Researcher: The target is the DUF7832 domain-containing protein from Rhizocola hellebori, possibly just one domain of it.

Target sequence: MIHNARKHVDSVEAERLPPDRAFVPAGFFFGWAVEAGLHNEEELLGDDVSGLLRRFSDRELTAARLFHSLAGMLDEETLNDSGYAFAEDYVGWNAGQYFDDFRQLLARQLPTVWHVEDTWANYDRMKAQIEARYRTWLQHNP

Starting antibody Fv, numbered sequentially along each chain: VH: EVQLVESGGGLVQPGGSLRLSCAASGFDLEDHRIHWVRQAPGKGLEWVASIKSVYGRIYYADSVKGRFTISADTSKNTAYLQMNSLRAEDTAVYYCARDLGKTGLDYWGQGTLVTVSS VL: DIQMTQSPSSLSASVGDRVTITCRASQSVSNRLAWYQQKPGKAPKLLIYSASSLYSGVPSRFSGSRSGTDFTLTISSLQPEDFATYYCQQMKSRLLTFGQGTKVEIK

In silico complex, binder last:
């Protein structure tokens, strides 16, 4: 298991923010992973899941809400092998670089990362950063 | 310290029922897939069931499907195996184990013995 | 179901011997294979995960390798504490399966 966003709900509530903000930072990573084909298609099955993925693809559902609806975890059941390997290096406890990138790009003028709003503009900015990190990571992890 | 402790084993007649418990400590049960694995006396290991409680995703071996029910109570950090319609071939030591998430069961309990005999 | 055929079922060896145990999958399991050690009256212990990765705290004399659907556990220099039964196990499927085990006995 790499990240469980459910464990941050108390911290978000302590900031007097809507609980859904707990799912924004890792949700942006997961939304990018879905668009990159790095989600676990073998485990993410069923008509309800397919409907959520379609709504996300059509921008009718945000990445954070997709992520929350699918359990709010980055692990071996939401990411495929390649996605897990990248997330372990970039998002995992020892790397920590993802949350630093998220803070520097989207939260530099905010009190906490939980204050970042769930908007497509914020997602698109973070997605570009994640993609750049992924391309560099692939050069060192063929 | 990560620990798993099974309980609830015992002697039961064919057709009877038992409920096994797997109490987890040192980690949050909701973060990991939990497995039940059994071993009949003098025999090899046989996988029985697994649960990832946060997803509600459950799998059963064909030999127990329809008779056994795996569940979890995250507030008690405990997984359960409800065993109904027990048969002599269900006699085994039952282990619970934690999924590593990278192929492997990294922590196992001590096991609890279930004996199905008339 | 994915069947795991483990060989040999038993072997006798002396301290210091190189021991090789093999496991064949009935279909591709990628690198999703684990090796366990079990001593009598004890729970299994994870030795190797992801076919070739050494689990934390496991001595470096243990190693795993893969060639297609064939998997090998090697003990480079057998120690007294290594006399046990060894199991392979696939985790490609959520319906996990074990090999039948290999008992390593003192010669």
């Amino acid at each position: 298991m790499i990240h469980n966003a459910r464990k941050h709900v108390d911290s978000v509530e302590a900031e007097r923010l809507p609980p859904d903000r707990a799912f924004v930072p890792a949700g942006f990573f997961f939304g990018w992973a879905v668009e990159a084909g790095l989600h676990n298609e073998e485990e993410l099955l069923g008509d309800d899941v397919s409907g959520l993925l379609r709504r996300f693809s059509d921008r009718e559902l945000t990445a954070a809400r997709l992520f929350h609806s699918l359990a709010g975890m980055l692990d071996e059941e939401t990411l495929n092998d390649s996605g897990y390997a990248f997330a372990e290096d970039y998002v995992g406890w020892n790397a920590g670089q993802y949350f630093d990138d998220f803070r520097q790009l989207l939260a530099r003028q905010l009190p906490t990362v939980w204050h970042v709003e769930d908007t497509w503009a914020n997602y698109d900015r973070m997605k570009a950063q994640i993609e750049a990190r992924y391309r560099t990571w692939l050069q060192h992890n063929p | 310290e990560v620990q798993l402790v099974e309980s609830g084993g015992g002697l039961v007649q064919p057709g009877g029922s038992l409920r096994l418990s797997c109490a987890a400590s040192g980690f949050d049960l909701e973060d990991h897939r939990i497995h039940w694995v059994r071993q009949a006396p003098g025999k090899g290991l046989e996988w029985v069931a697994s649960i990832k409680s946060v997803y509600g995703r459950i799998y059963y071996a064909d030999s127990v499907k329809g008779r056994f029910t795996i569940s979890a109570d995250t507030s008690k950090n405990t997984a359960y195996l409800q065993m109904n319609s027990l048969r002599a071939e269900d006699t085994a030591v039952y282990y619970c184990a934690r999924d590593l998430g990278k192929t492997g069961l990294d922590y196992w309990g001590q096991g609890t013995l279930v004996t199905v005999s008339s | 179901d994915i069947q795991m055929t483990q060989s040999p079922s038993s072997l006798s060896a002396s301290v210091g011997d190189r021991v090789t145990i093999t496991c064949r999958a009935s279909q591709s399991v990628s690198n999703r294979l684990a090796w366990y050690q079990q001593k009598p009256g004890k729970a299994p212990k994870l030795l190797i995960y992801s076919a070739s990765s050494l689990y934390s705290g496991v001595p470096s004399r243990f190693s795993g390798s893969r060639s297609g659907t064939d998997f090998t556990l090697t003990i480079s220099s057998l120690q007294p504490e290594d006399f046990a039964t060894y199991y392979c196990q696939q985790m490609k499927s959520r319906l996990l399966t074990f090999g039948q085990g290999t008992k390593v006995e003192i010669k």

Modeller: The structures and outcomes here are all model-based predictions, and none has been tested experimentally.

Researcher: Would the binder be predicted to bind better or worse after heavy R57D?

Modeller: Much worse. Heavy R57, in CDR-H2, forms a salt bridge with E77 in a target loop. With aspartate there, the model finds no reliable way to dock the antibody, so there are no new contacts to describe. The likely cause is charge reversal: a side chain that attracts E77 gives way to one that repels it. The starting design stays as the reference.

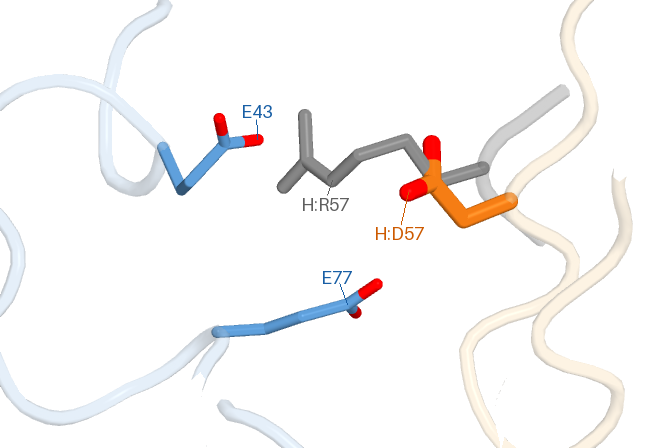
Heavy R57D near target E43 and E77, with the old side chain in gray, the new one in orange and target residues in blue. The close-ups each come from a single predicted structure, whose polar contacts are dashed; the description keeps to bonds found in a majority of the models.

Researcher: What is the expected affinity change for the heavy R33M variant?

Modeller: A large decrease. Heavy R33, in CDR-H1, also pairs with target E77. Methionine only grazes target E76 and E77, and light R94 stops packing against E77 as well. Methionine is long and flexible but uncharged, which suggests that reach alone is not enough beside these carboxylates.

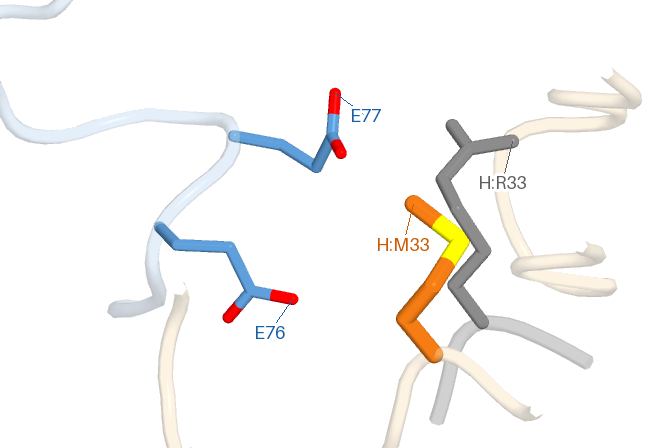
Heavy R33M beside target E76 and E77.

Researcher: Where does the heavy D28R variant land relative to the reference?

Modeller: Below it, in the predictions. Heavy D28, in CDR-H1, rests against K7 on a target helix and forms a salt bridge with it. Arginine hardly reaches K7 and carries the same charge. Heavy D31 also loses its bridge to K7, and heavy E30 its hydrogen bond to target N4. New bridges from heavy E30 to target R6 and from heavy K52 to target E77 apparently do not compensate.

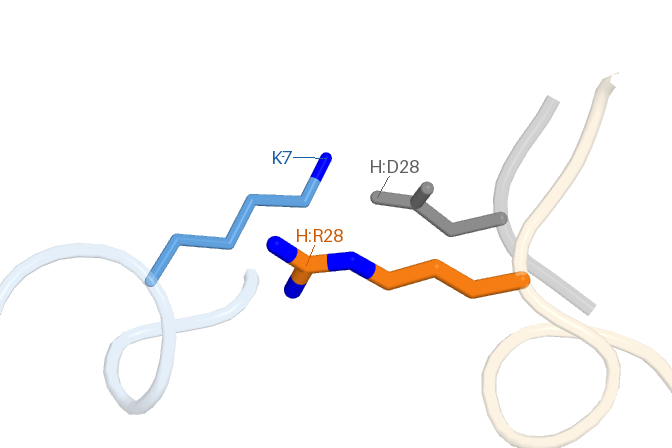
Heavy D28R beside target K7.

Researcher: Would heavy D28Y hurt how this binder sticks to the target?

Modeller: Yes, it's predicted to hurt. Tyrosine still lies against target K7 but cannot form the salt bridge, and heavy E30 again loses its bond to N4. Heavy R57 gains packing with target E43, and heavy K102 with target E76, yet the design falls back. Touching the lysine seems a poor substitute for pairing with its charge.

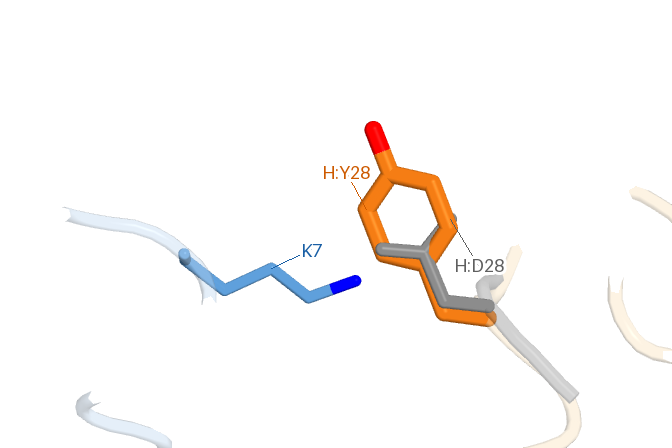
Heavy D28Y beside target K7.

Researcher: Does the model expect better or worse binding after light R94N?

Modeller: Worse, apparently. Light R94, in CDR-L3, lies against target E43 and E77 and forms salt bridges with both. The shorter, neutral asparagine keeps just a hydrogen bond to E43. Heavy K102 picks up a bridge to E43 and contact with E76, while leaving target Y84. Removing a positive charge from this acidic neighbourhood is a plausible reason for the decline.

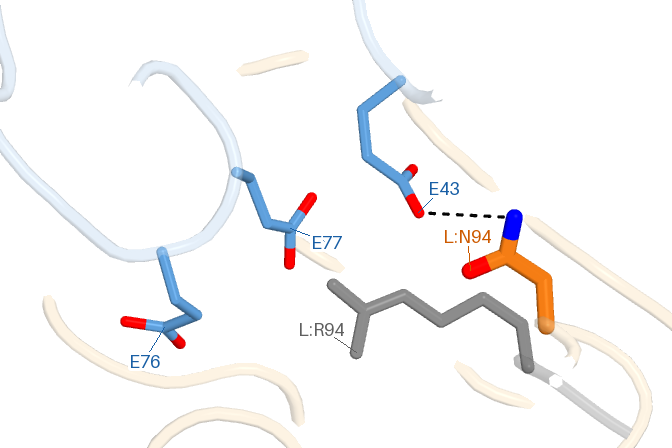
Light R94N with target E43, E76 and E77.

Researcher: What affinity change is expected from heavy V54Y?

Modeller: None to speak of. Heavy V54, in CDR-H2, sits against target R6 and M73. Tyrosine keeps both contacts, reaches target A71, and hydrogen bonds to R6 and the A71 backbone. Meanwhile, heavy E30 loses its bond to N4 and heavy K102 its contact with Y84. There is room for a ring, but the gains and losses may cancel, and the reference keeps valine.

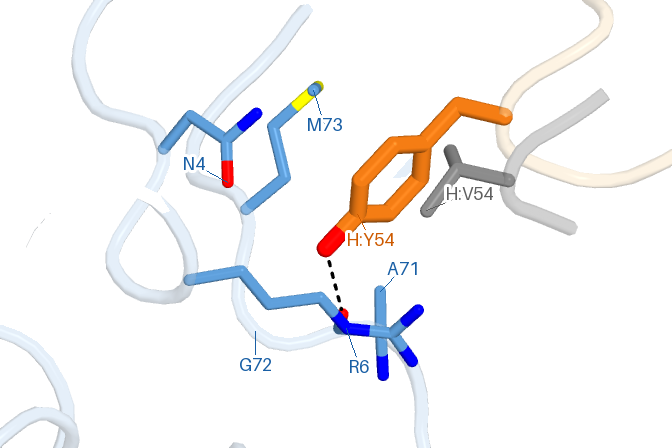
Heavy V54Y among target N4, R6, A71, G72 and M73.

Researcher: How does the heavy D31W variant compare with the reference?

Modeller: It is predicted to fall far below it. Heavy D31, in CDR-H1, touches target M1, hydrogen bonds to N4 and forms a salt bridge with K7. Tryptophan lies against N4, K7 and M73 with neither polar interaction. Its neighbours suffer too: heavy D28 loses K7 altogether, and heavy E30 loses its bond to N4. The bulky ring probably disrupts the whole polar network.

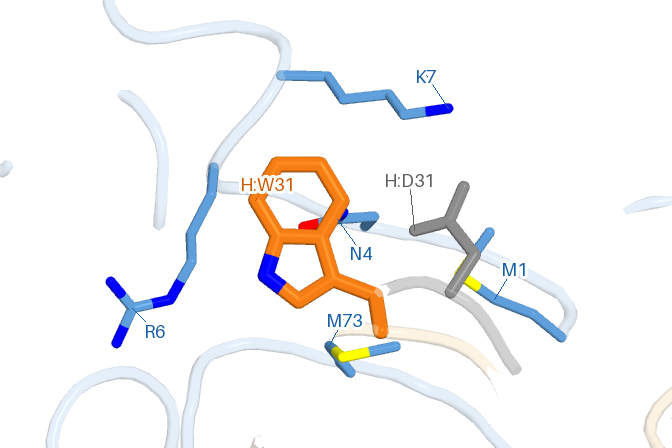
Heavy D31W among target M1, N4, R6, K7 and M73.

Researcher: Would heavy D28P weaken the binder's hold?

Modeller: Yes, it's predicted to hurt a great deal. The salt bridge to target K7 disappears, and proline makes almost no contact with it. Heavy E30 loses its bond to N4, and heavy K102 trades Y84 for E76. Proline also restricts the backbone, so it may distort CDR-H1. That could explain why it fares worse than arginine or tyrosine, though the contacts don't establish it.

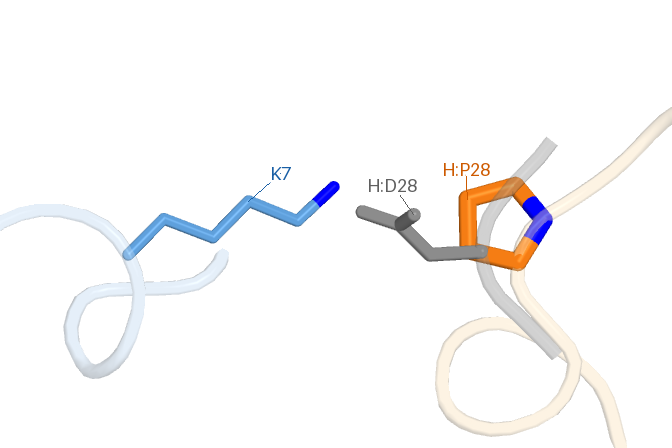
Heavy D28P beside target K7.

Researcher: And is predicted binding better or worse with heavy D28W?

Modeller: Worse. Tryptophan keeps the packing against target K7 and gives up the salt bridge, with no other contacts changing. That makes this the clearest evidence that the negative charge matters here. All four replacements remove it, and all four fall behind aspartate.

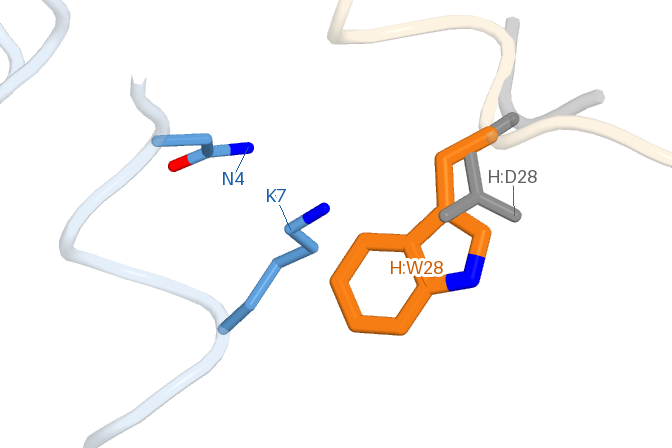
Heavy D28W with target N4 and K7.

Researcher: What is the expected affinity change for heavy K52D?

Modeller: A large decrease. Heavy K52, in CDR-H2, forms salt bridges with target D75 and E76 and lies against E77. Aspartate leaves the model without a dependable bound arrangement, as it does at heavy position 57. A carboxylate facing three consecutive acidic residues would presumably be strongly repelled.

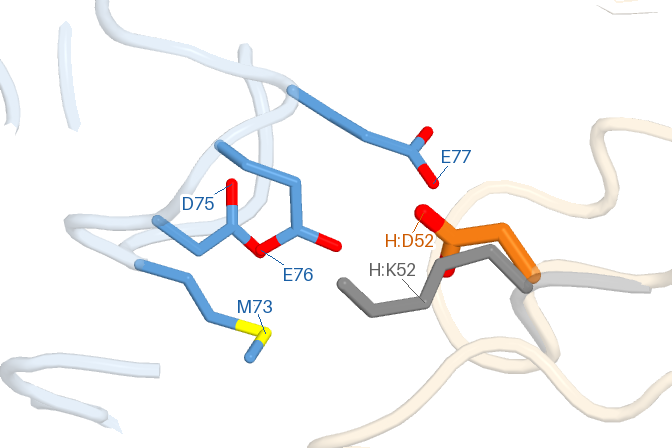
Heavy K52D laid onto the reference pose, with target M73, D75, E76 and E77.

Researcher: Where does heavy K52R land relative to the reference?

Modeller: Above it, by prediction. Arginine retains lysine's contacts and adds a salt bridge to target E77, so it pairs with all three acids. Its broad guanidinium group can probably serve several carboxylates more easily than lysine's single amino group. Elsewhere, heavy E30 gains a bridge to target R6 and contact with M73, and heavy R57 settles against E43. Heavy K102 loses its packing with Y84, and light R94 its packing with E43. This variant becomes the reference, so heavy K52R is carried forward.

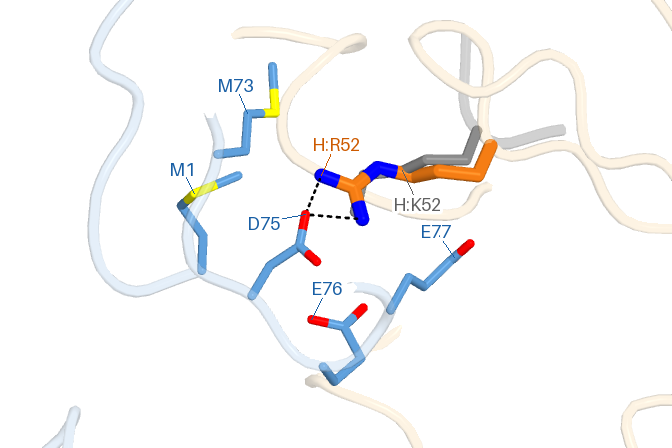
Heavy K52R with target M1, M73, D75, E76 and E77.

Researcher: On that background, would light R94K hurt binding?

Modeller: No, the prediction shows no real effect. Arginine bridges target E43 and E77, whereas lysine only brushes E42 and E43. The contacts alone don't explain why losing both bridges costs so little. Since neutral asparagine does worse on the earlier background, positive charge nearby may matter more than any particular pairing. The reference keeps arginine.

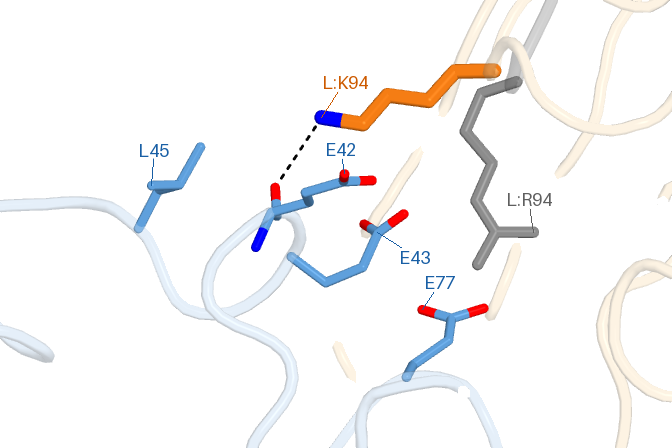
Light R94K with target E42, E43, L45 and E77.

Researcher: Would modelled binding be better or worse after heavy D31S?

Modeller: Worse. Aspartate's contact with target M1, hydrogen bond to N4 and salt bridge to K7 all dwindle to marginal contact with serine. The drop is smaller than with tryptophan on the earlier background, perhaps because serine leaves the neighbouring interactions intact. With a small and a large neutral residue both falling short, this position seems to need its carboxylate.

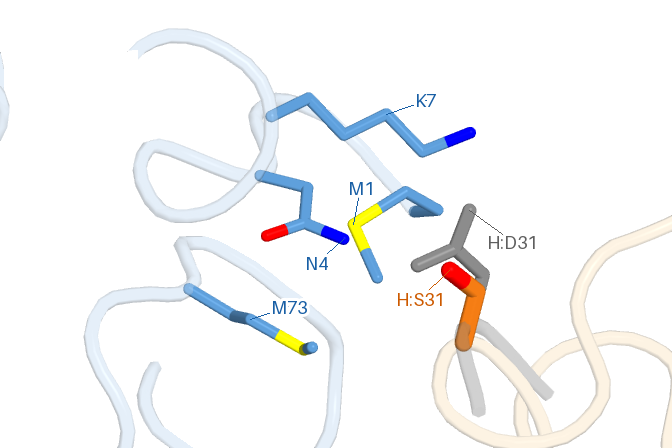
Heavy D31S among target M1, N4, K7 and M73.

Researcher: What affinity change do you expect for light S30G?

Modeller: Essentially none. Light position 30 is in CDR-L1, but neither serine nor glycine makes lasting contact with the target. Removing the side chain therefore seems to cost the interface nothing and offer it nothing. Serine stays.

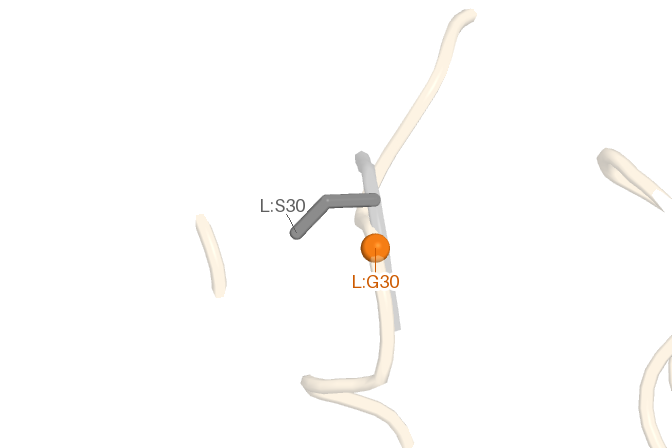
Light S30G, with no target residue close enough to be drawn.

Researcher: Where does the heavy D99Q variant land relative to the reference?

Modeller: Far above it, in the predictions. Heavy D99, in CDR-H3, holds a negative charge close to target E76. Glutamine is neutral and scarcely touches E76, so the benefit probably comes from relieving repulsion. In the same loop, heavy K102 gains hydrogen bonds to the backbone of target E76 and L79 and packs against D81. The variant improves even though heavy R52 and light R94 both lose their bridges to E77, and light R94 its packing there. It becomes the reference.

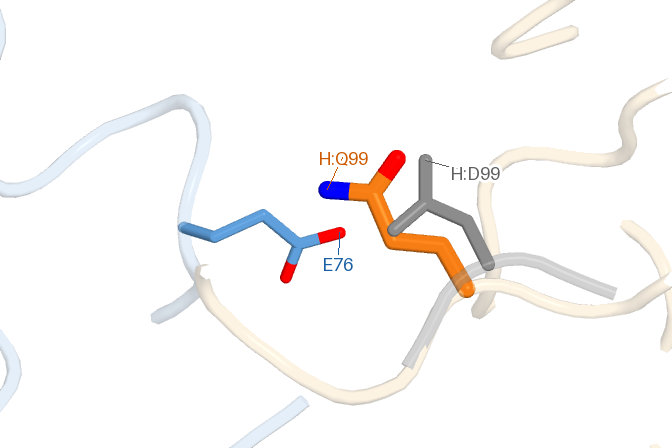
Heavy D99Q beside target E76.

Researcher: Which design is best overall?

Modeller: The one carrying heavy K52R and heavy D99Q. It is predicted to bind far better than the starting design, and its interface is modelled with confidence.

Final sequences: VH: EVQLVESGGGLVQPGGSLRLSCAASGFDLEDHRIHWVRQAPGKGLEWVASIRSVYGRIYYADSVKGRFTISADTSKNTAYLQMNSLRAEDTAVYYCARQLGKTGLDYWGQGTLVTVSS VL: DIQMTQSPSSLSASVGDRVTITCRASQSVSNRLAWYQQKPGKAPKLLIYSASSLYSGVPSRFSGSRSGTDFTLTISSLQPEDFATYYCQQMKSRLLTFGQGTKVEIK

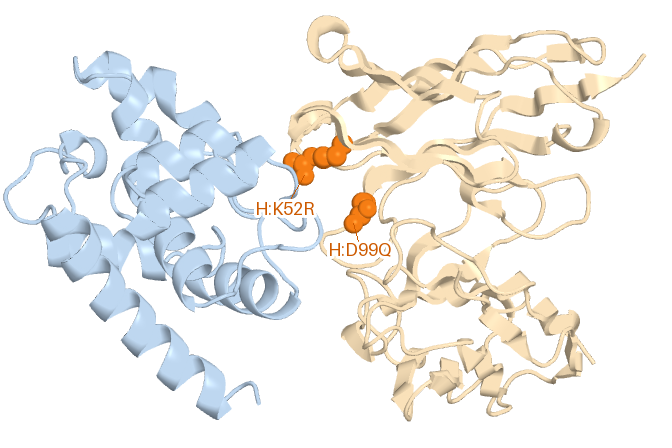
The final complex, with the target in pale blue, the binder in pale orange and the side chains that differ from the start as orange spheres.

Researcher: So what does this target want from a binder?

Modeller: The predictions favor matching charges across two regions. The acidic loops holding target E43 and D75 to E77 call for positive side chains: arginine at heavy 33 and 57, arginine in preference to lysine at heavy 52, and either at light 94. Heavy 99, beside E76, does better with neutral glutamine than with aspartate. The target's basic N-terminal region calls for the opposite, with aspartates at heavy 28 and 31 pairing with K7.

Other final contacts are never tested by substitution. Heavy E30 pairs with target R6, heavy Y55 lies along the acidic loop and hydrogen bonds to D75, and heavy Y59 hydrogen bonds to E43. Heavy K102 and light R32 both pair with target D81. Heavy 54 accepts valine or tyrosine, and light 30 serine or glycine.

The predictions argue against placing acids opposite the acidic loops, putting proline at heavy 28, or exchanging the CDR-H1 salt bridges for hydrophobic bulk. Extra contacts alone do not assure a gain, and the largest predicted improvement comes from removing one badly placed charge.